The binder covered a surface made of one helix, a strand and a nearby loop on its target, a predicted nucleotidyltransferase from Chloroflexota (possibly a single domain of that protein). The surface presented aromatic side chains along with several charged ones, most of them acidic. All structures and binding effects described here were computed, and none was measured.

Target sequence: MPTARELGPEGWKPYLEAARRRPRPTVAIDLEERARLLDRAREAARALKAQFGARRVWLFGSLAHAAWFDPDSDVDLAVEGLPPQDFWKAWSAVEDIIRERPVDLIDWDMASDSLRQAIEEFGIEL

Starting binder, an 87-residue minibinder: SERRDRKREEVRAVLRELVERLPGPRLASLRLAILQFIEEVGRGASDERIAEFAAFLRRQAERRGLTESERRELRRAADRILALVAQ

Computed backbone of the complex, before any changes:
Amino acid sequence: MPTARELGPEGWKPYLEAARRRPRPTVAIDLEERARLLDRAREAARALKAQFGARRVWLFGSLAHAAWFDPDSDVDLAVEGLPPQDFWKAWSAVEDIIRERPVDLIDWDMASDSLRQAIEEFGIEL
Amino acid sequence: SERRDRKREEVRAVLRELVERLPGPRLASLRLAILQFIEEVGRGASDERIAEFAAFLRRQAERRGLTESERRELRRAADRILALVAQ
């Protein structure tokens, strides 16, 4: 466990907030909701590949990590290999599959190097 | 026709104005989608396709995390391009 100095006041804030919260009756619901959203994301990835010819799809952001997921997490997907003129249609199709949450779709080929690196390090290829 | 060409240029102008009003890094994917659709209109997108894009913009305006100004700009642009293709 990091020392108090290593975390600093801002590093302790999420930890302290969690400790102050009464037990949330929705924690199990959050885990079930995350599992359901992961299944939807896999379904969306299959649709992107099958309907739009995408080569690779990643899930990233808070949904990719159970410790960071909350009821308000967006679904963050990155996609490689979409024809450029199909991007907004692919995004709409994904939104029809993942209706529970807003979806942010990232074109991998247009993403910054730092975003690609973060996705490769912390994301899940679907 | 000249009328159809003028209509499509007006649609493109509305969408360019929209892009200019959306902040770059945070809304990069939405800006990309709009810029790519501007190109599609230039290649002769149908009125039906333009109306579908208007619906896409209105759906995007419902996303969590947008400012009220951003929501208004998205809705306004959608309404304007719909009005242009309804003529």

The binder's second and third helices lay against target residues Phe87, Trp88 and Trp91, with Glu95, the strand from Asp104 to Asp107, and Met110 nearby. Each round made one change to the template, meaning the best design up to that point, which was initially the starting binder.

In round 1, the variant with arginine in place of Gln60, on the third helix, was predicted to perform on par with the template. Glutamine had rested against target Trp91 and hydrogen-bonded to Glu95. Arginine formed a salt bridge with Glu95 but gave up the tryptophan contact, and binder Arg64 lost its salt bridge to target Asp74. The gains and losses may have cancelled, and glutamine was retained.

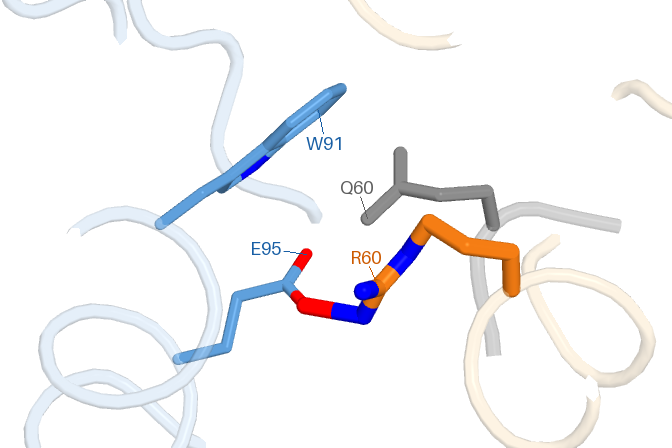
Arginine in place of Gln60, near target Trp91 and Glu95, with the old side chain in gray, the new one in orange and target residues in blue. The close-ups each come from a single predicted structure, whose polar contacts are dashed; the discussion ignores those that don't recur across predictions.

In round 2, leucine in place of Phe53, also on the third helix, made for a poorer predicted binder than the template. Both side chains touched target Trp88, but the binder shifted, and its Ser29 exchanged a hydrogen bond to the backbone of target Leu105 for one to Asp107. Leucine is hydrophobic but lacks a broad, flat ring, and probably fitted the tryptophan less well. The change was discarded.

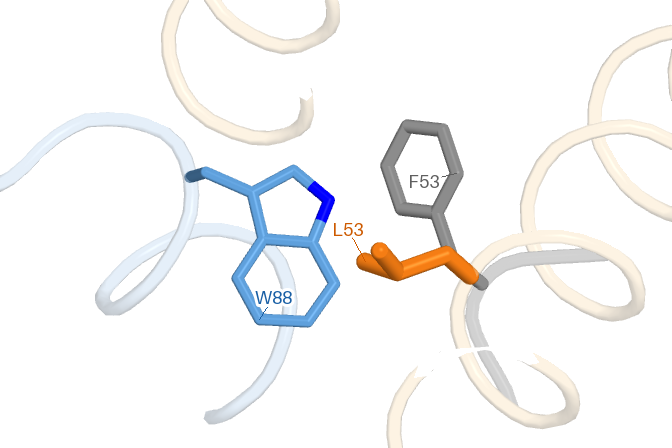
Leucine in place of Phe53, near target Trp88, with the old binder laid onto the new pose.

Round 3 put asparagine in place of Arg59 on the third helix and gave a predicted hit comparable to the template. Arginine had made a hydrogen bond to target Ser92 and a salt bridge to Glu95, whereas the shorter, neutral asparagine had no lasting contact. Those interactions apparently added little, as is common for pairings exposed to water, although a new hydrogen bond from binder Ser29 to target Asp104 may have compensated. The template was unchanged.

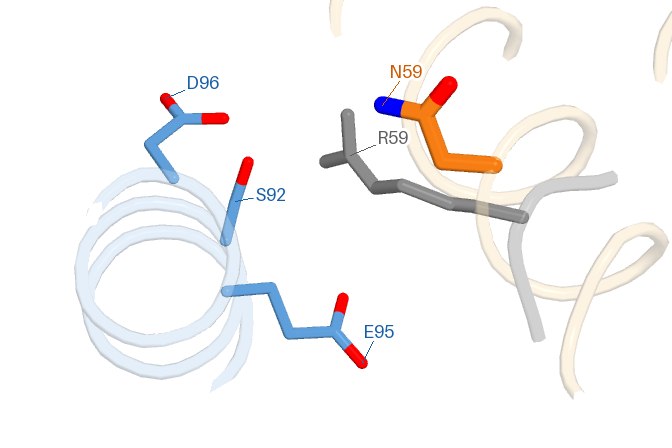
Asparagine in place of Arg59, near target Ser92, Glu95 and Asp96.

In round 4, with tyrosine in place of Phe37 on the second helix, predicted affinity for the target decreased. Either ring lay against target Trp88, so the contacts did not explain the loss. One possibility was that the added hydroxyl became partly buried without a hydrogen-bonding partner. Phenylalanine was kept.

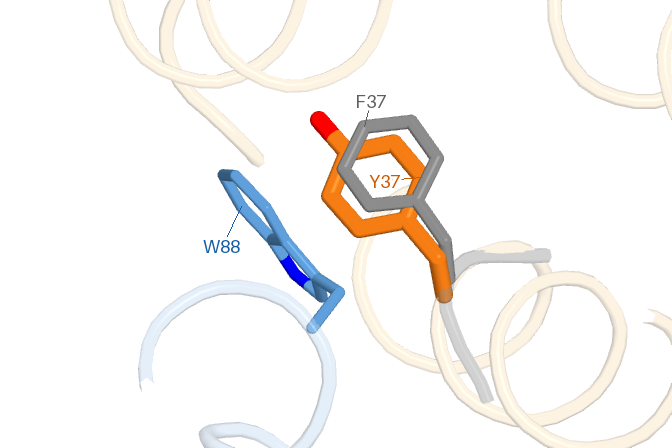
Tyrosine in place of Phe37, near target Trp88.

Once tyrosine stood in place of Phe53, in round 5, computed affinity was much lower. The original ring had packed against target Trp88, but the variant could not be placed reliably on the target, so its contacts were unknown. Together with the leucine result, this suggested a closely fitted, nonpolar site with little tolerance for an extra hydroxyl. The change was dropped.

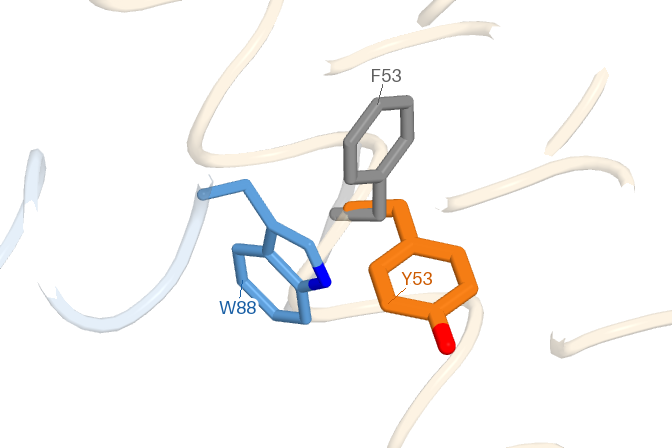
Tyrosine in place of Phe53, near target Trp88, with the variant laid onto the earlier design's pose.

In round 6, the variant with proline in place of Ser29, on the second helix, was predicted to perform worse than the template. Serine had touched target Phe87 and Trp91 and hydrogen-bonded to the backbone of Leu105. Proline lay against Trp91 and Ile106 in a shifted pose. It cannot donate a hydrogen bond, and the loss of this link to the target's strand was a likely cause. Serine stayed in the template.

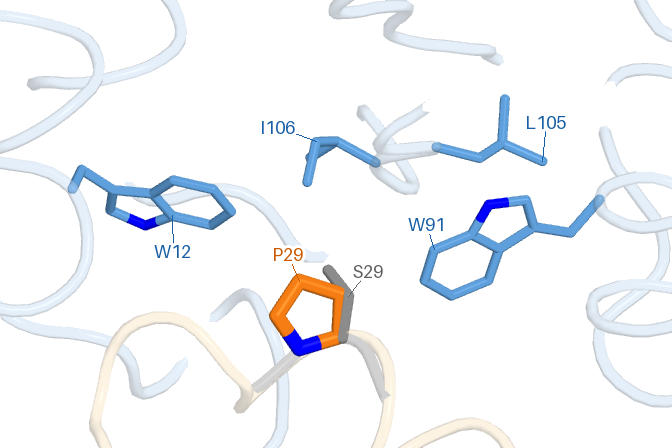
Proline in place of Ser29, near target Trp91, Leu105 and Ile106, with the old binder laid onto the new pose.

In round 7, glutamate in place of Ala33, on the second helix, yielded a poorer predicted binder. Alanine had sat against target Phe87, and glutamate additionally reached Trp88 and hydrogen-bonded to it. The binder moved, however, gaining some contacts while losing those of its Ser29, Leu32 and Gln36 with the target's Leu105 backbone, Met110 and Pro84, respectively. A larger, charged group among the aromatic rings seemed to cost more than its hydrogen bond returned. It was not adopted.

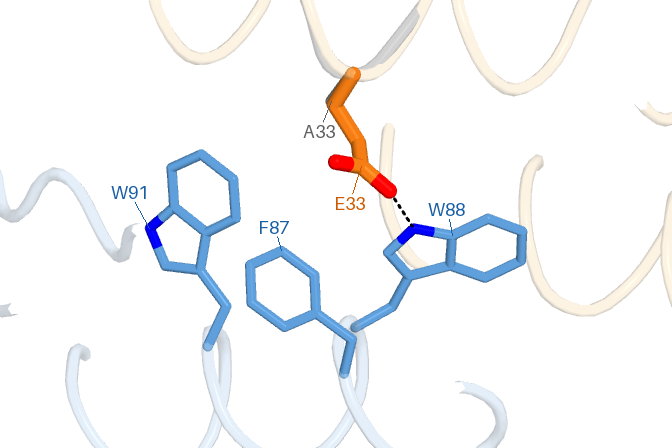
Glutamate in place of Ala33, near target Phe87, Trp88 and Trp91, with the old binder laid onto the new pose.

Round 8 put glycine in place of Gln36 on the second helix and gave a far stronger predicted hit than the template. Glutamine had leaned on target Pro84, while glycine kept no consistent contact. Elsewhere, binder Ala33 switched from target Phe87 to Trp88, binder Ser29 gained a contact with Ile106, and the bridge from binder Arg64 to Asp74 was lost. Glycine ordinarily destabilizes a helix, so the benefit plausibly came from removing a side chain that had kept the helix from settling against the target. This variant became the template.

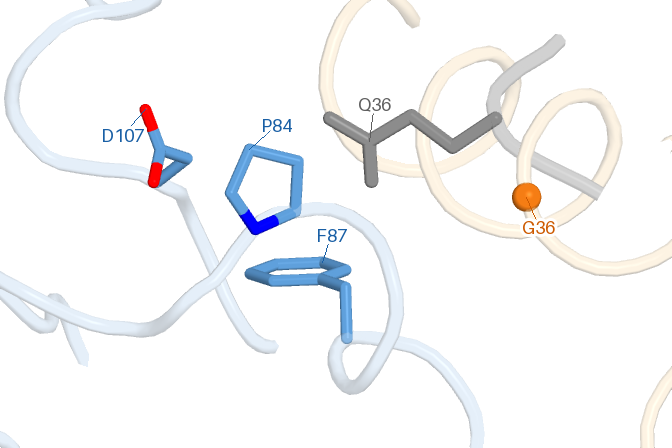
Glycine in place of Gln36, near target Pro84, Phe87 and Asp107.

In round 9, with tyrosine in place of Gln60, predicted affinity fell sharply relative to the new template. Tyrosine preserved the contact with target Trp91 but not the hydrogen bond to Glu95, and neighbouring binder Arg59 no longer packed against that glutamate. Glutamine and arginine had both offered Glu95 a flexible hydrogen-bond donor, a role the rigid, bulky ring apparently could not fill. The change was discarded.

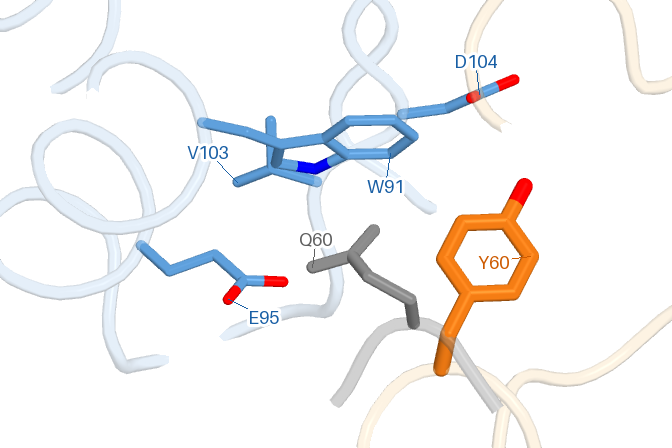
Tyrosine in place of Gln60, near target Trp91, Glu95, Val103 and Asp104.

Once glutamate stood in place of Gln60, in round 10, computed affinity was lower. The side chain was nearly the same shape, but it lost both the contact with target Trp91 and the hydrogen bond to Glu95, and set a negative charge beside that acidic residue. Repulsion was the likely explanation, consistent with the tolerance of arginine here. Glutamine again remained.

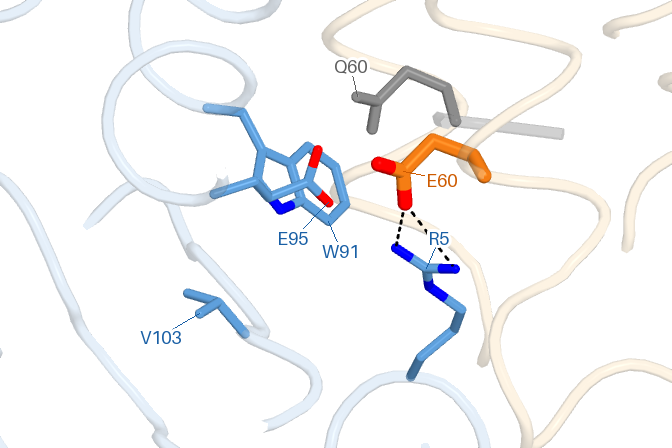
Glutamate in place of Gln60, near target Trp91, Glu95 and Val103.

In round 11, the variant with alanine in place of Leu32, on the second helix, was predicted to perform far worse than the template. Leucine had packed against target Phe87 and Asp107, whereas alanine touched only Met110. Truncation probably left a gap where a hydrophobic side chain had covered the phenylalanine. Unlike position 36, one turn away, this site appeared to need its bulk, and leucine was kept.

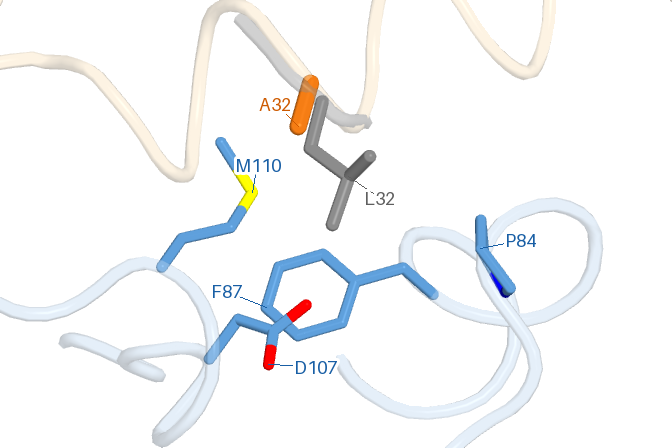
Alanine in place of Leu32, near target Phe87, Asp107 and Met110.

In round 12, phenylalanine in place of Leu30, on the second helix, produced a binder predicted to be equivalent to the template. Leucine had only grazed target Trp91, and the ring made fuller contact with it. Binder Arg64 regained its salt bridge to target Asp74, but binder Ser29 and Arg59 lost their packing against Ile106 and Glu95, respectively. The extra aromatic contact brought no evident net benefit and was not carried forward.

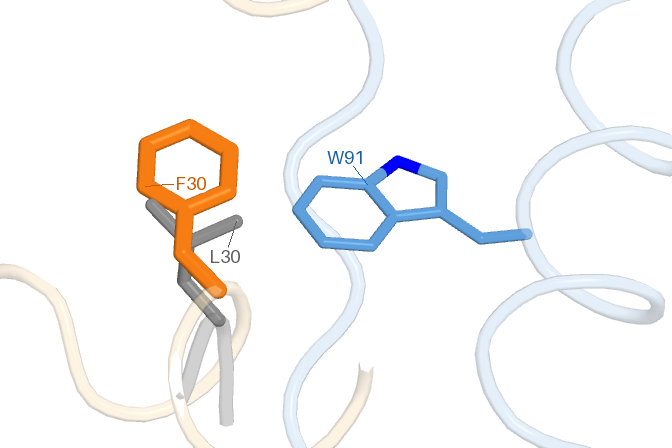
Phenylalanine in place of Leu30, near target Trp91.

Round 13 put aspartate in place of Glu40 on the second helix and gave a weaker predicted hit. Both acids hydrogen-bonded to target Trp88 and formed a salt bridge with Lys89, and binder Arg64 even recovered its bridge to Asp74. The contacts therefore did not account for the result. The shorter side chain may have reached its partners with poorer geometry, and aspartate is also less suited to a helix. Glutamate was retained.

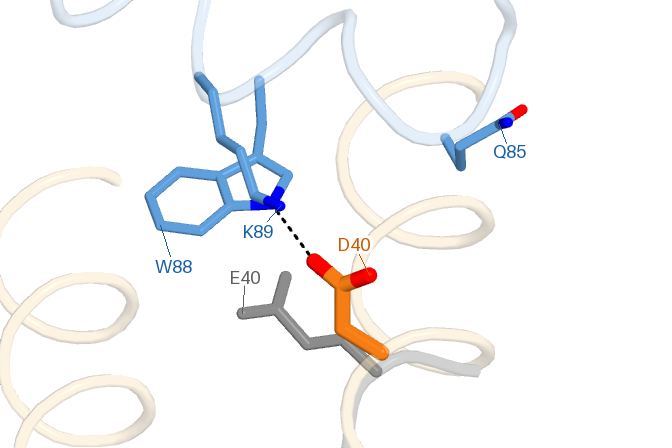
Aspartate in place of Glu40, near target Gln85, Trp88 and Lys89.

In round 14, with serine in place of Phe53, predicted affinity dropped steeply. The small polar side chain scarcely reached target Trp88, against which the ring had packed, and binder Ser29 lost its contact with Ile106. As with leucine and tyrosine, the result pointed to a need for both the shape and the nonpolar character of phenylalanine. The template was unchanged.

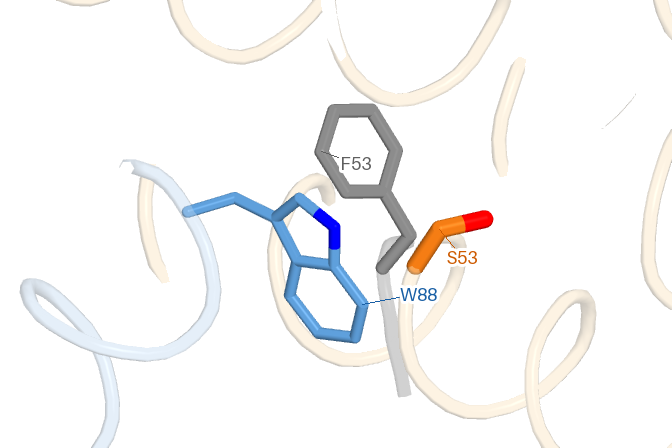
Serine in place of Phe53, near target Trp88.

Once leucine stood in place of Ala33, in round 15, computed affinity was much lower. Alanine had sat against target Trp88 in the template, and no dependable binding arrangement emerged for the variant. Since charged glutamate and nonpolar leucine had both been unfavorable here, lack of room seemed the likeliest common cause. Alanine was kept.

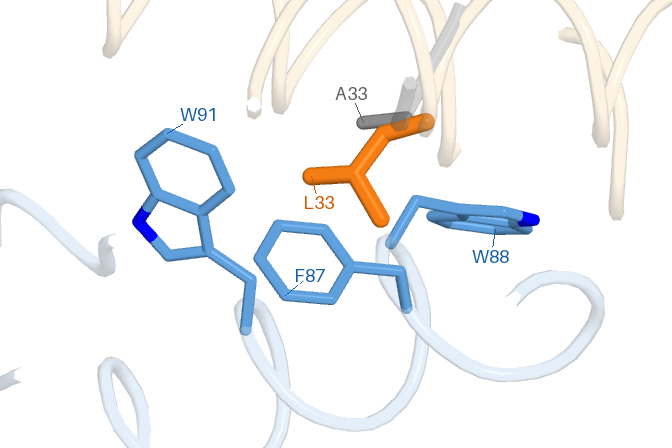
Leucine in place of Ala33, near target Phe87, Trp88 and Trp91, with the variant laid onto the earlier design's pose.

In round 16, the variant with arginine in place of Ala28, on the second helix, was predicted to perform worse than the template. Alanine had made only glancing contact with target Met110, while arginine lay against it and hydrogen-bonded to its backbone. These added contacts did not explain the decline, though immobilizing a long, charged side chain may have cost more than they supplied. The change was dropped.

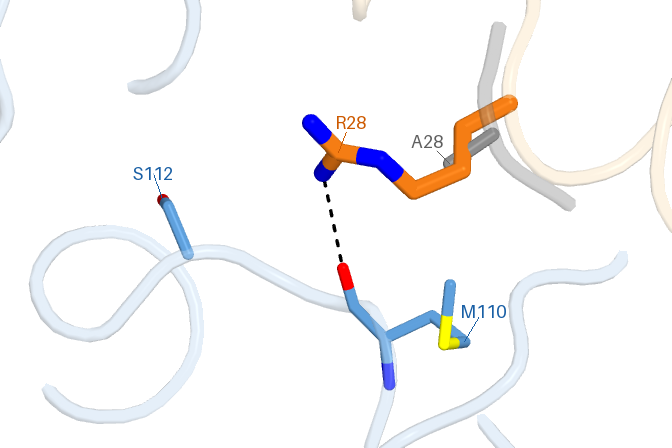
Arginine in place of Ala28, near target Met110 and Ser112.

In round 17, asparagine in place of Ser29 made for a better predicted binder than the template. Serine by then touched target Phe87 and Ile106 and hydrogen-bonded to the backbone of Asp107, and asparagine did the same. The contacts alone thus gave no reason for the gain. The somewhat longer amide may have filled the space better or met the backbone at a better angle, preserving the kind of bond that proline had lost. This variant became the template.

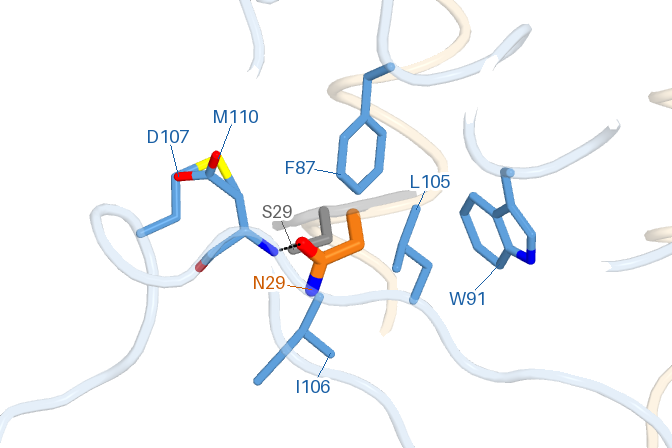
Asparagine in place of Ser29, near target Phe87, Ile106 and Asp107.

The best design overall combined glycine in place of Gln36 with asparagine in place of Ser29. It was predicted to bind far better than the starting binder, and its interface was modelled with confidence.

Final sequence: SERRDRKREEVRAVLRELVERLPGPRLANLRLAILGFIEEVGRGASDERIAEFAAFLRRQAERRGLTESERRELRRAADRILALVAQ

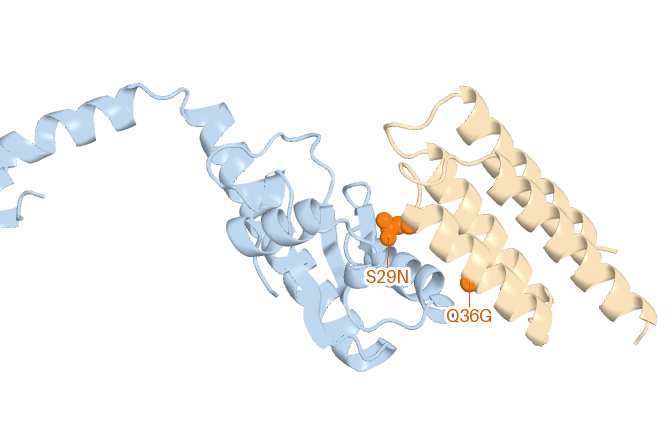
The whole final complex, with the target in pale blue, the binder in pale orange and the side chains that differ from the start as orange spheres.

Taken together, the predictions favored a close fit around the target's aromatic residues. Target Trp88 was best served by phenylalanine at binder positions 37 and 53 and a small alanine at 33. Binder Phe56 also covered Trp88 and Trp91, although it was never varied. Leucine at binder position 32 supplied hydrophobic bulk against target Phe87, while glycine was much preferred to glutamine at 36, near target Pro84.

Among polar contacts, the predictions favored asparagine at binder position 29 for the backbone of the target's strand, glutamate at 40 for target Trp88 and Lys89, and a flexible donor, glutamine or arginine, at 60 for target Glu95. Binder positions 30 and 59 each tolerated the one replacement tried. The changes to avoid were tyrosine at 37, 53 or 60, smaller side chains at 32, 40 or 53, larger ones at 28 or 33, proline at 29, and a negative charge facing target Glu95. Additional contacts did not by themselves improve predicted binding, and the largest gain came from removing a side chain.